Engineer: The target is YceD, the large ribosomal RNA subunit accumulation protein from Pseudomonadota, and the binder is a 68-residue minibinder.
Target sequence: MSQTTIPKEAELRNWAARELSAKGSVGLDKMPRLESVTQGAHSEASANLSCRRDEQHRYLVDISTDMTVVMQCQRCLKPCDVDLSAAATLCVLWDDDAASDLPASYDPLVSGDITNLHTLVEDELLLALPAVPMHSREECQHSGNEFGNGADAEVPQRENPFAALGDLLKADSNKDSAEKD
Starting binder sequence: PIPLPENYRYQIVIPVTKDFVRRFRRRYGLKPYKIDNRGYPVPMYRRGKVYYLVYYLGDDRYLLVFLQ

A model of the two together, with the target as the first chain:
Amino acid sequence: MSQTTIPKEAELRNWAARELSAKGSVGLDKMPRLESVTQGAHSEASANLSCRRDEQHRYLVDISTDMTVVMQCQRCLKPCDVDLSAAATLCVLWDDDAASDLPASYDPLVSGDITNLHTLVEDELLLALPAVPMHSREECQHSGNEFGNGADAEVPQRENPFAALGDLLKADSNKDSAEKD
Amino acid sequence: PIPLPENYRYQIVIPVTKDFVRRFRRRYGLKPYKIDNRGYPVPMYRRGKVYYLVYYLGDDRYLLVFLQ
């Protein structure tokens, strides 16, 4: 049924001039940043992109996307489903300097001639991530009433996710003249 | 080394661009905030019970960190 896939790349300014649209899906495997911060997904993301120009000849993209991902519940520490839903009007810009002139209702999208649409959908979903994923109260096995207060000092400390990305920082940095112990 | 806040219970770390960080702050009305005043090298933001850190990695690459 949902066999249409959002194309990976598009010339969004051309699409806006022609008022083109795309409706389809994006698999989690095409969104590696979202994949890295989730425990999977039950379905592909659903996305709708509609391109147009406004009265001031701006290049606009109306994007909406929905996806249900799996994250770790911060109350019970077990997997929970998180429904992500996002919508925005993006204005395609050549550089960041023009972003300050946009109306408050538009978000900037700095891009060259070709834009990666999977990354665009991924960004919208990442913007929609809850800071603290949790089950509804009924789904959490009712492990007590002492969540989120900090009064329970026995709450296990989680691993530092910077440790997982710290290897990335060290791998990217060159030790030209840096001194370390 | 990038300094980290102490005594956090939960973290999400996302590689992002400057443009994403601007959209994130604007969308959620985030203001600068320092916790424990430990001299983080990048702006810290707070929204309710969650802290946001932004670290610069070079070449328009940043890390956005959610902490509680």
How does the starting design sit?

Analyst: Its first helix lies along an acidic and greasy stretch of the target. There the binder's Arg22, Arg23 and Arg26 pair with target Asp96, Asp107 and Glu124, while its Phe20 and Phe24 rest on target Leu126 and Leu127. The binder's strands cover target Val37, Pro161, Phe162 and Leu169. All of this is modelled: the structures are predicted, and every effect on binding comes from calculation, not from a laboratory measurement.

Engineer: Start with strand 1 of the binder, Q11R+V13L. Gln11 has no steady partner, and Val13 touches target Pro161.

Analyst: The modelled interaction stays about as strong, so the template is unchanged. Arg11 still finds no steady partner, and Leu13 moves its contact to target Phe162. One greasy side chain replaces another on a greasy surface, which probably explains the small effect.

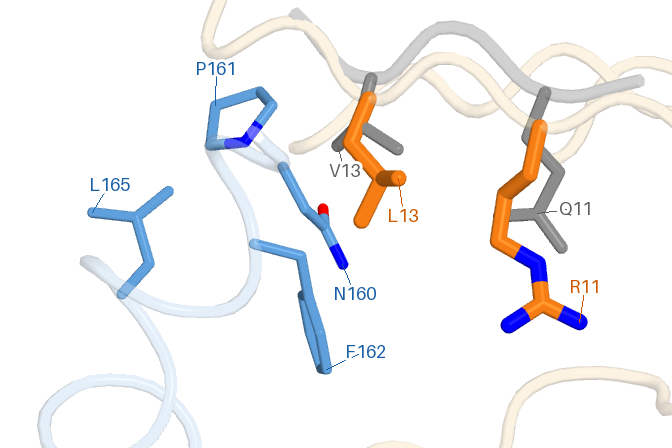
Close-up of Q11R+V13L, old side chains gray, new ones orange and target residues blue, including Pro161 and Phe162. These views use one predicted model apiece and draw its polar contacts as dashes; only those that persist from model to model count as bonds in the text.

Engineer: Next is D19N+F20L+L57Q+L63M. Asp19 and Phe20 are on helix 1, Leu57 and Leu63 on strands 3 and 4.

Analyst: This variant is predicted to bind worse, and the template stays. Asn19 gains a hydrogen bond to the backbone of target Val110, and Leu20 keeps Phe20's contacts with Asp123, Leu126 and Leu127. But Gln57 loses target Leu169, and Met63 loses Phe162 and Leu165. Less greasy contact is a likely reason, though the four replacements can't be separated.

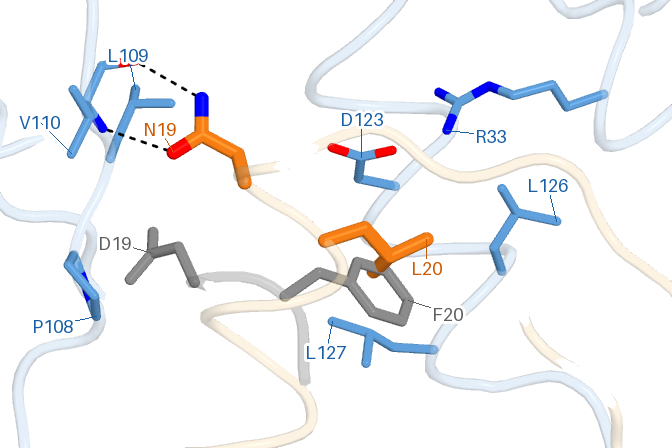
Close-up of D19N and F20L, with target residues including Val110, Asp123, Leu126 and Leu127.

Engineer: What about I2H+L4F+R22V+Y55F? Ile2 and Leu4 are in the leading loop without steady contacts, Arg22 pairs with target Asp96, and Tyr55 on strand 3 touches target Phe162.

Analyst: No real change is predicted, so the template stands. Phe4 picks up target Phe162, Phe55 shifts to Leu165, and His2 touches nothing steadily. Val22 gives up the salt bridge and rests on Pro108 instead. Gains and losses may cancel, but the group hides what each replacement does.

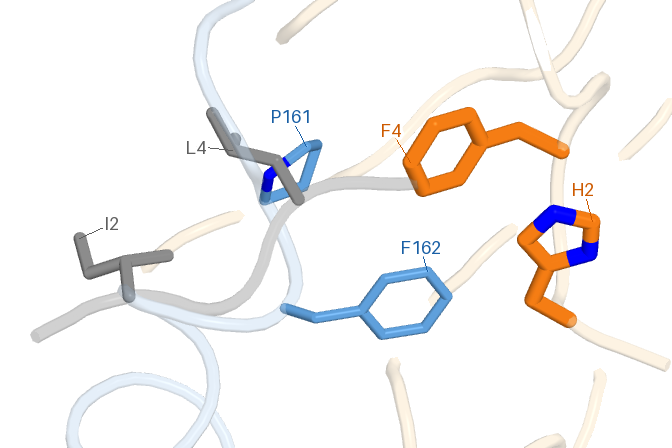
Close-up of I2H and L4F, the old binder laid onto the new pose, with target Pro161 and Phe162.

Engineer: Now Y28R+Y51R. Tyr28, on helix 1, hydrogen-bonds through its side chain to the backbone of target Leu127. Tyr51, on strand 3, has no steady contact.

Analyst: The predicted binding improves, and both replacements enter the template. Arg28 reaches the backbone of target Leu129 as well as Leu127, while Arg51 still touches nothing steadily. Arginine has more hydrogen-bonding groups than tyrosine, which may help at position 28, but this pair alone doesn't say which replacement matters.

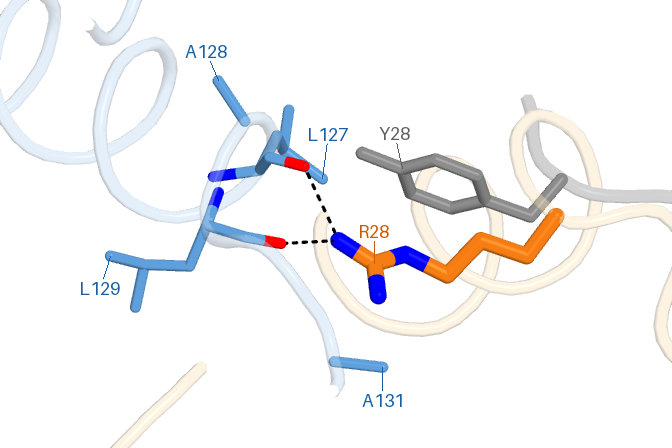
Close-up of Y28R, with target Leu127, Ala128, Leu129 and Ala131.

Engineer: D19N returns, this time alone. Asp19 sits on helix 1 near target Asp96.

Analyst: The modelled interaction gets stronger, and Asn19 joins the template. Asp19 holds its negative charge close to another one. Asn19 is neutral, and it hydrogen-bonds to the backbone of target Pro108 and rests against that residue. Relief of the charge repulsion is a plausible cause, and here no other replacement shares the credit.

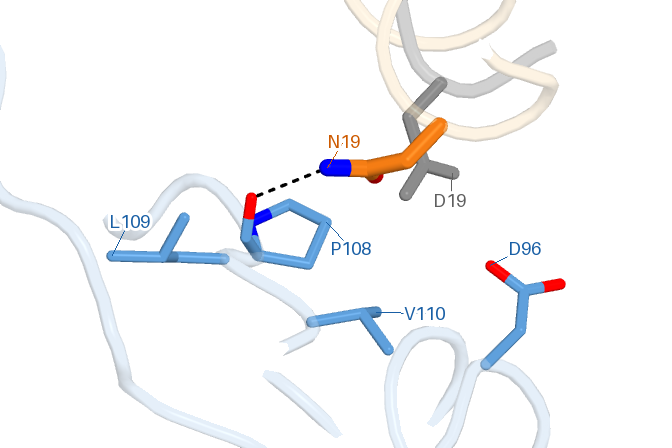
Close-up of D19N, with target Asp96, Pro108, Leu109 and Val110.

Engineer: Then Y10P+Q11N+F20M+Y62K. Tyr10 and Gln11 are on strand 1, Phe20 on helix 1 and Tyr62 on strand 4. In this template Gln11 hydrogen-bonds to target Gln74.

Analyst: It is predicted to bind far worse, so none of the four is kept. Asn11 makes only glancing contacts around Gln74. Met20 retains Phe20's partners, and Lys62 even gains hydrogen bonds to the backbone of Leu127 and Leu129. Elsewhere, Arg26 loses its salt bridge with target Asp107. Proline can't supply a backbone hydrogen bond within a strand, so Pro10 may do harm, but that remains a guess within a group of four.

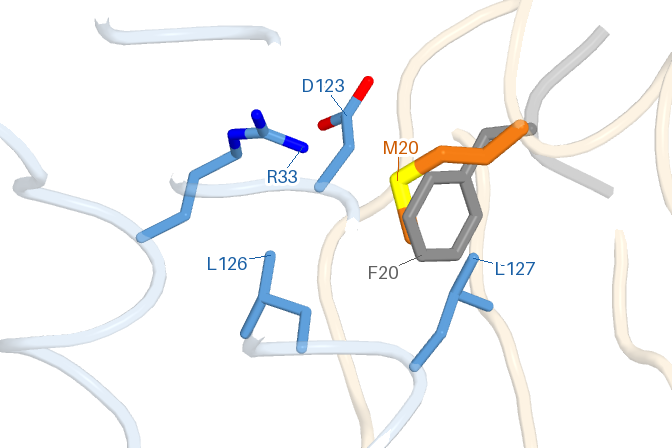
Close-up of F20M, with target Arg33, Asp123, Leu126 and Leu127.

Engineer: And P1V+L4F+V16I+F20R? The first two are in the leading loop, Val16 brushes target Arg33 from strand 1, and Phe20 lies on Asp123, Leu126 and Leu127.

Analyst: The modelled interaction weakens greatly, and the template holds. The prediction doesn't settle on a reliable placement, so the new contacts can't be read. A charged Arg20 probably suits the two target leucines poorly, but three other replacements come with it.

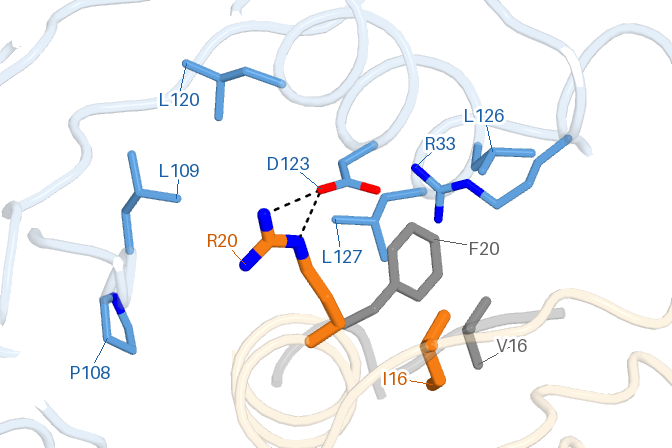
Close-up of V16I and F20R, with target residues including Arg33, Asp123, Leu126 and Leu127.

Engineer: Consider Q11M+D36N+Y55E+L63T. Gln11 bonds to target Gln74. Asp36, in a loop, and Tyr55 and Leu63, on strands 3 and 4, have no steady contact in this template.

Analyst: A large loss is predicted, and the template doesn't move. Met11 drops the hydrogen bond to Gln74, which its side chain is poorly equipped to make. The other three sites have no steady contact before or after, so the contacts don't account for the size of the fall.

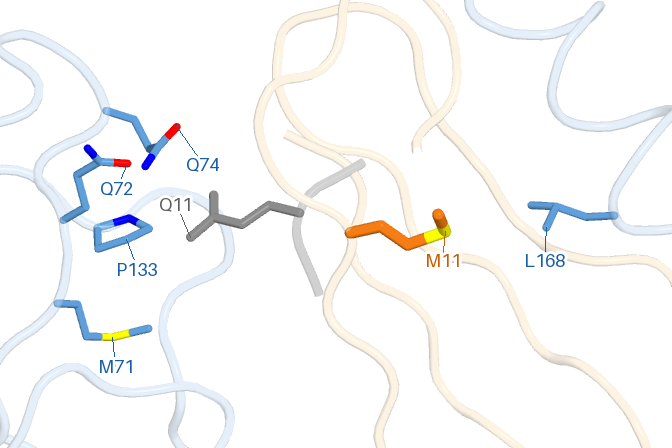
Close-up of Q11M, with target Met71, Gln72, Gln74, Pro133 and Leu168.

Engineer: R28Y puts the original tyrosine back on helix 1 by itself.

Analyst: The variant is predicted to bind far worse, and Arg28 stays. Tyr28 keeps the hydrogen bond to the backbone of target Leu127 but loses the one to Leu129. New contacts elsewhere, from Arg26 to the backbone of Tyr106 and from Val50 to Ala131, don't make up for it. With a single replacement, the arginine's value at this position is clear within the model.

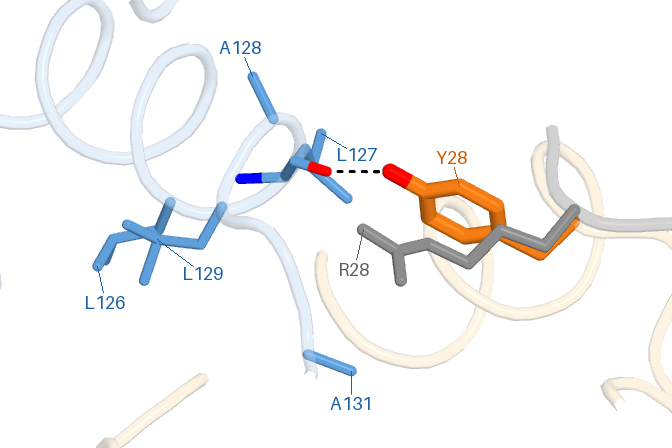
Close-up of R28Y, with target Leu126, Leu127, Ala128, Leu129 and Ala131.

Engineer: L4Y+N19V pairs a loop position that has no steady contact with the helix position facing target Pro108.

Analyst: The two designs come out about even, so the template keeps Leu4 and Asn19. Val19 still rests on Pro108 but gives up the hydrogen bond to its backbone, and Tyr4 finds no steady partner. Like asparagine, valine puts no negative charge near Asp96, which may be why little changes.

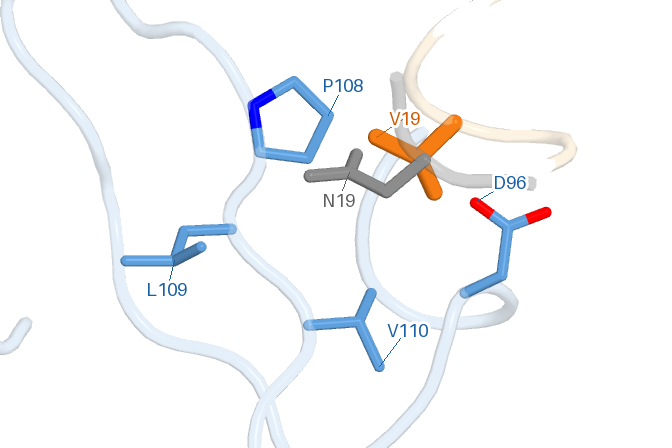
Close-up of N19V, with target Asp96, Pro108, Leu109 and Val110.

Engineer: P3K+Q11L+I12M+N19R covers the leading loop, two strand 1 positions and helix 1. Ile12 touches target Val37.

Analyst: Predicted binding improves, and all four replacements are carried forward. Arg19 forms a salt bridge with target Asp96 and still rests on Pro108. Met12 keeps Val37 and adds Met71, and Leu11 swaps the hydrogen bond to Gln74 for plain contact. Lys3 touches nothing steadily. Opposite charges at Arg19 and Asp96 are a likely help, but the credit belongs to the group.

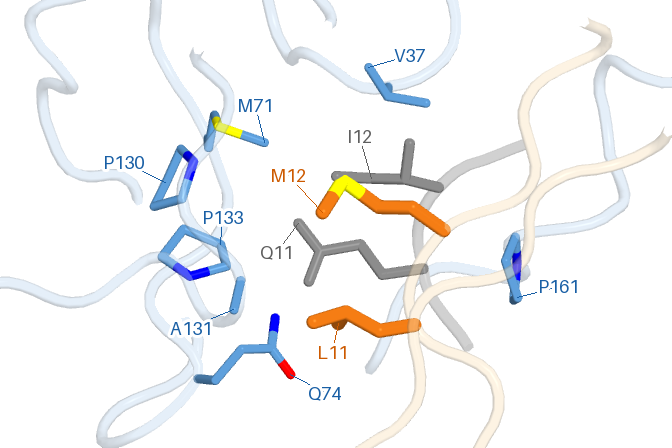
Close-up of Q11L and I12M, with target residues including Val37, Met71 and Gln74.

Engineer: Next, E6P+K49P. Glu6 is in the leading loop and Lys49 on strand 3, both without steady target contacts.

Analyst: The modelled interaction becomes much weaker, so neither proline is kept. Neither touches the target, yet Tyr10 loses target Phe162 and Arg9 moves from Arg158 to Gln157, while Ile2 and Leu4 gain Phe162. Proline restricts the backbone, so the harm may come through the binder's own shape.

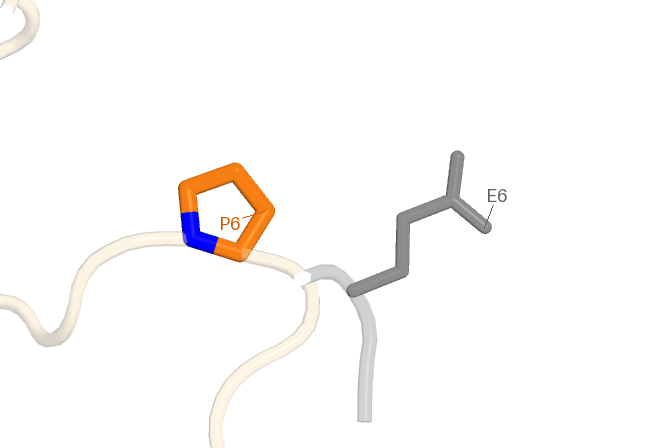
Close-up of E6P, the old binder laid onto the new pose, with no target residue near enough to be drawn.

Engineer: How does I14T+V16Q+R28K+L57M fare? Ile14 covers target Arg33 and Leu126 from strand 1, Val16 brushes Arg33, Arg28 bonds to the backbone of Leu127 and Leu129, and Leu57 touches Leu169.

Analyst: Far worse binding is predicted, and the template remains. Gln16 gains a hydrogen bond to Arg33, but Thr14 only grazes Val37, Lys28 loses both hydrogen bonds, and Met57 has no steady contact. Thr14 is smaller and more polar than isoleucine, a poorer match for Leu126. How the damage divides among the four is unknown.

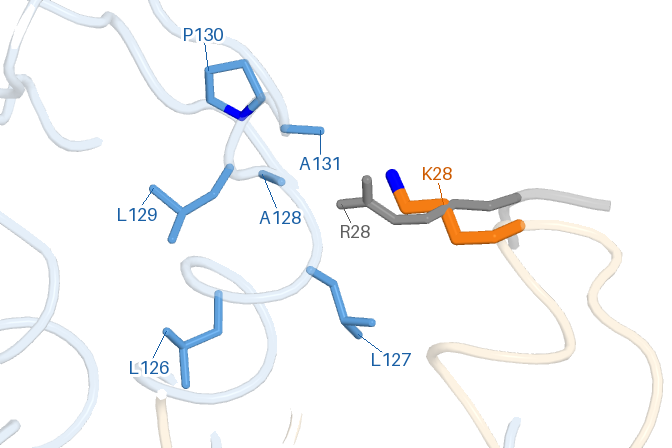
Close-up of R28K, with target residues including Leu127, Ala128 and Leu129.

Engineer: F24H+R26K stays on helix 1. Phe24 lies on target Leu127. Arg26 pairs with Asp107 and hydrogen-bonds to the backbone of Ala104.

Analyst: This one is predicted to bind worse, and both original residues stay. Lys26 keeps its partners and adds the backbone of Tyr106, whereas His24 has only slight contact with Leu127. Histidine is more polar than phenylalanine, so it probably suits that leucine less, though the pair isn't separated.

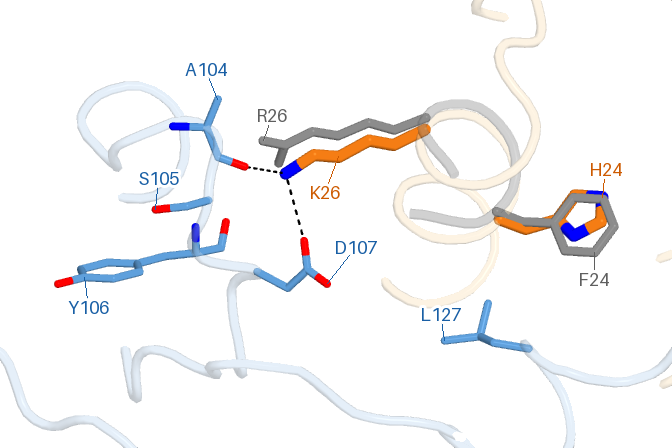
Close-up of F24H and R26K, with target Ala104, Ser105, Tyr106, Asp107 and Leu127.

Engineer: N7G+K49P combines a leading-loop position with strand 3. Neither residue has a steady target contact.

Analyst: The predicted interaction weakens, and the template is kept. Neither new residue meets the target. Elsewhere, Ile14 loses Arg33, Phe66 loses Leu129 and Gln68 loses Gln74, against gains at Leu4, Tyr10 and Val50. Glycine loosens a backbone and proline stiffens it, so an indirect effect is possible, but the contacts don't prove it.

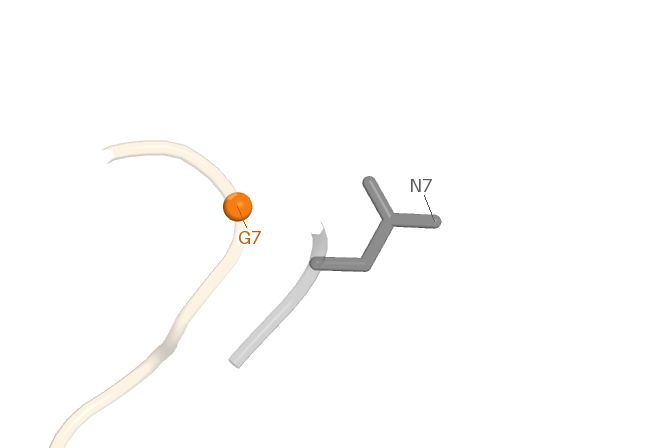
Close-up of N7G, with no target residue near enough to be drawn.

Engineer: R28G removes the side chain at position 28, with no other replacement.

Analyst: A large drop in binding is predicted, and Arg28 stays. Gly28 has no side chain to reach the backbone of target Leu127 and Leu129, so both hydrogen bonds go. Lys18 gains a salt bridge with Asp96 and Arg19 one with Asp123, but these don't rescue the variant.

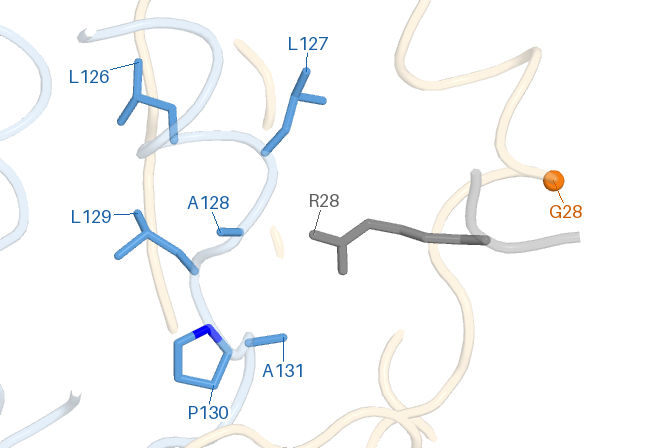
Close-up of R28G, with target residues including Leu127, Ala128 and Leu129.

Engineer: And L11Q+R28K, with Leu11 on strand 1 against target Gln74 and Arg28 on helix 1?

Analyst: It is predicted to bind worse, so the template keeps both residues. Gln11 actually adds target Pro133 and a hydrogen bond to the backbone of Ala131, and Lys28 keeps both of arginine's hydrogen bonds. The local contacts therefore don't explain the loss. Elsewhere, Arg9 lets go of Arg158 and Val13 of Pro161.

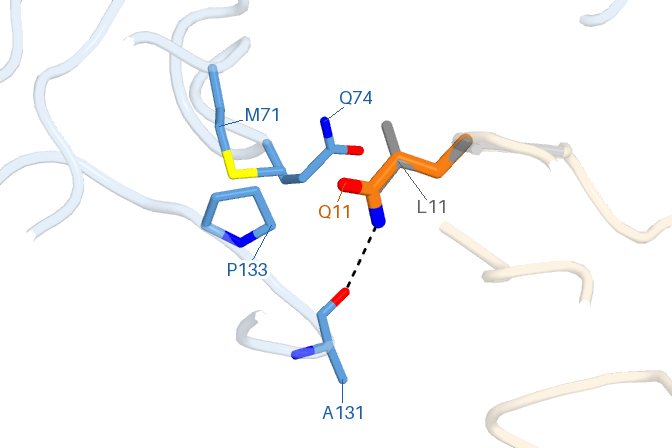
Close-up of L11Q, the old binder laid onto the new pose, with target Met71, Gln74, Ala131 and Pro133.

Engineer: So which design is best overall?

Analyst: The one formed by P3K+Q11L+I12M+N19R on top of Y28R+Y51R, with Arg19 taking the place of the interim Asn19. It is predicted to bind far better than the starting design, and its modelled placement is confident.
Final binder sequence: PIKLPENYRYLMVIPVTKRFVRRFRRRRGLKPYKIDNRGYPVPMYRRGKVRYLVYYLGDDRYLLVFLQ

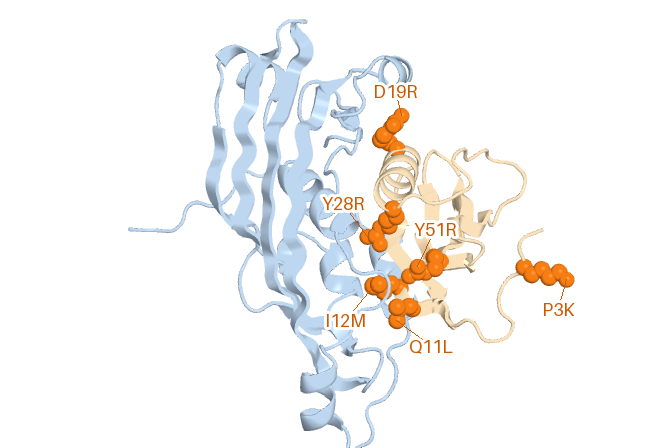
The whole final complex, target pale blue and binder pale orange, with side chains that differ from the start shown as orange spheres.

Engineer: What does this target want from a binder?

Analyst: The predictions favor a helix that is both positive and greasy. Position 28 has the firmest lesson: arginine, bonding to the backbone of target Leu127 and Leu129, beats tyrosine and glycine in single replacements, and lysine appears only in weaker variants. At position 19, avoid a negative charge near Asp96. Asparagine alone improves on aspartate, valine ranks level with asparagine in a pair, and arginine belongs to a winning group.

Arg22, Arg23 and Arg26 face target Asp96, Asp107 and Glu124, so positive side chains make sense there, although one group without Arg22 holds level. Keep Phe20 and Phe24 against Leu126 and Leu127. Every variant that changes either is predicted to bind worse, but never with that replacement alone.

On the strands, greasy side chains at positions 12, 13, 14 and 57 suit target Val37, Met71, Phe162, Leu126 and Leu169. Position 11 is unsettled, since leucine wins and glutamine loses only in company. Be wary of proline at position 49: both variants carrying it fall behind, each with a second replacement, and neither shows a direct contact to blame.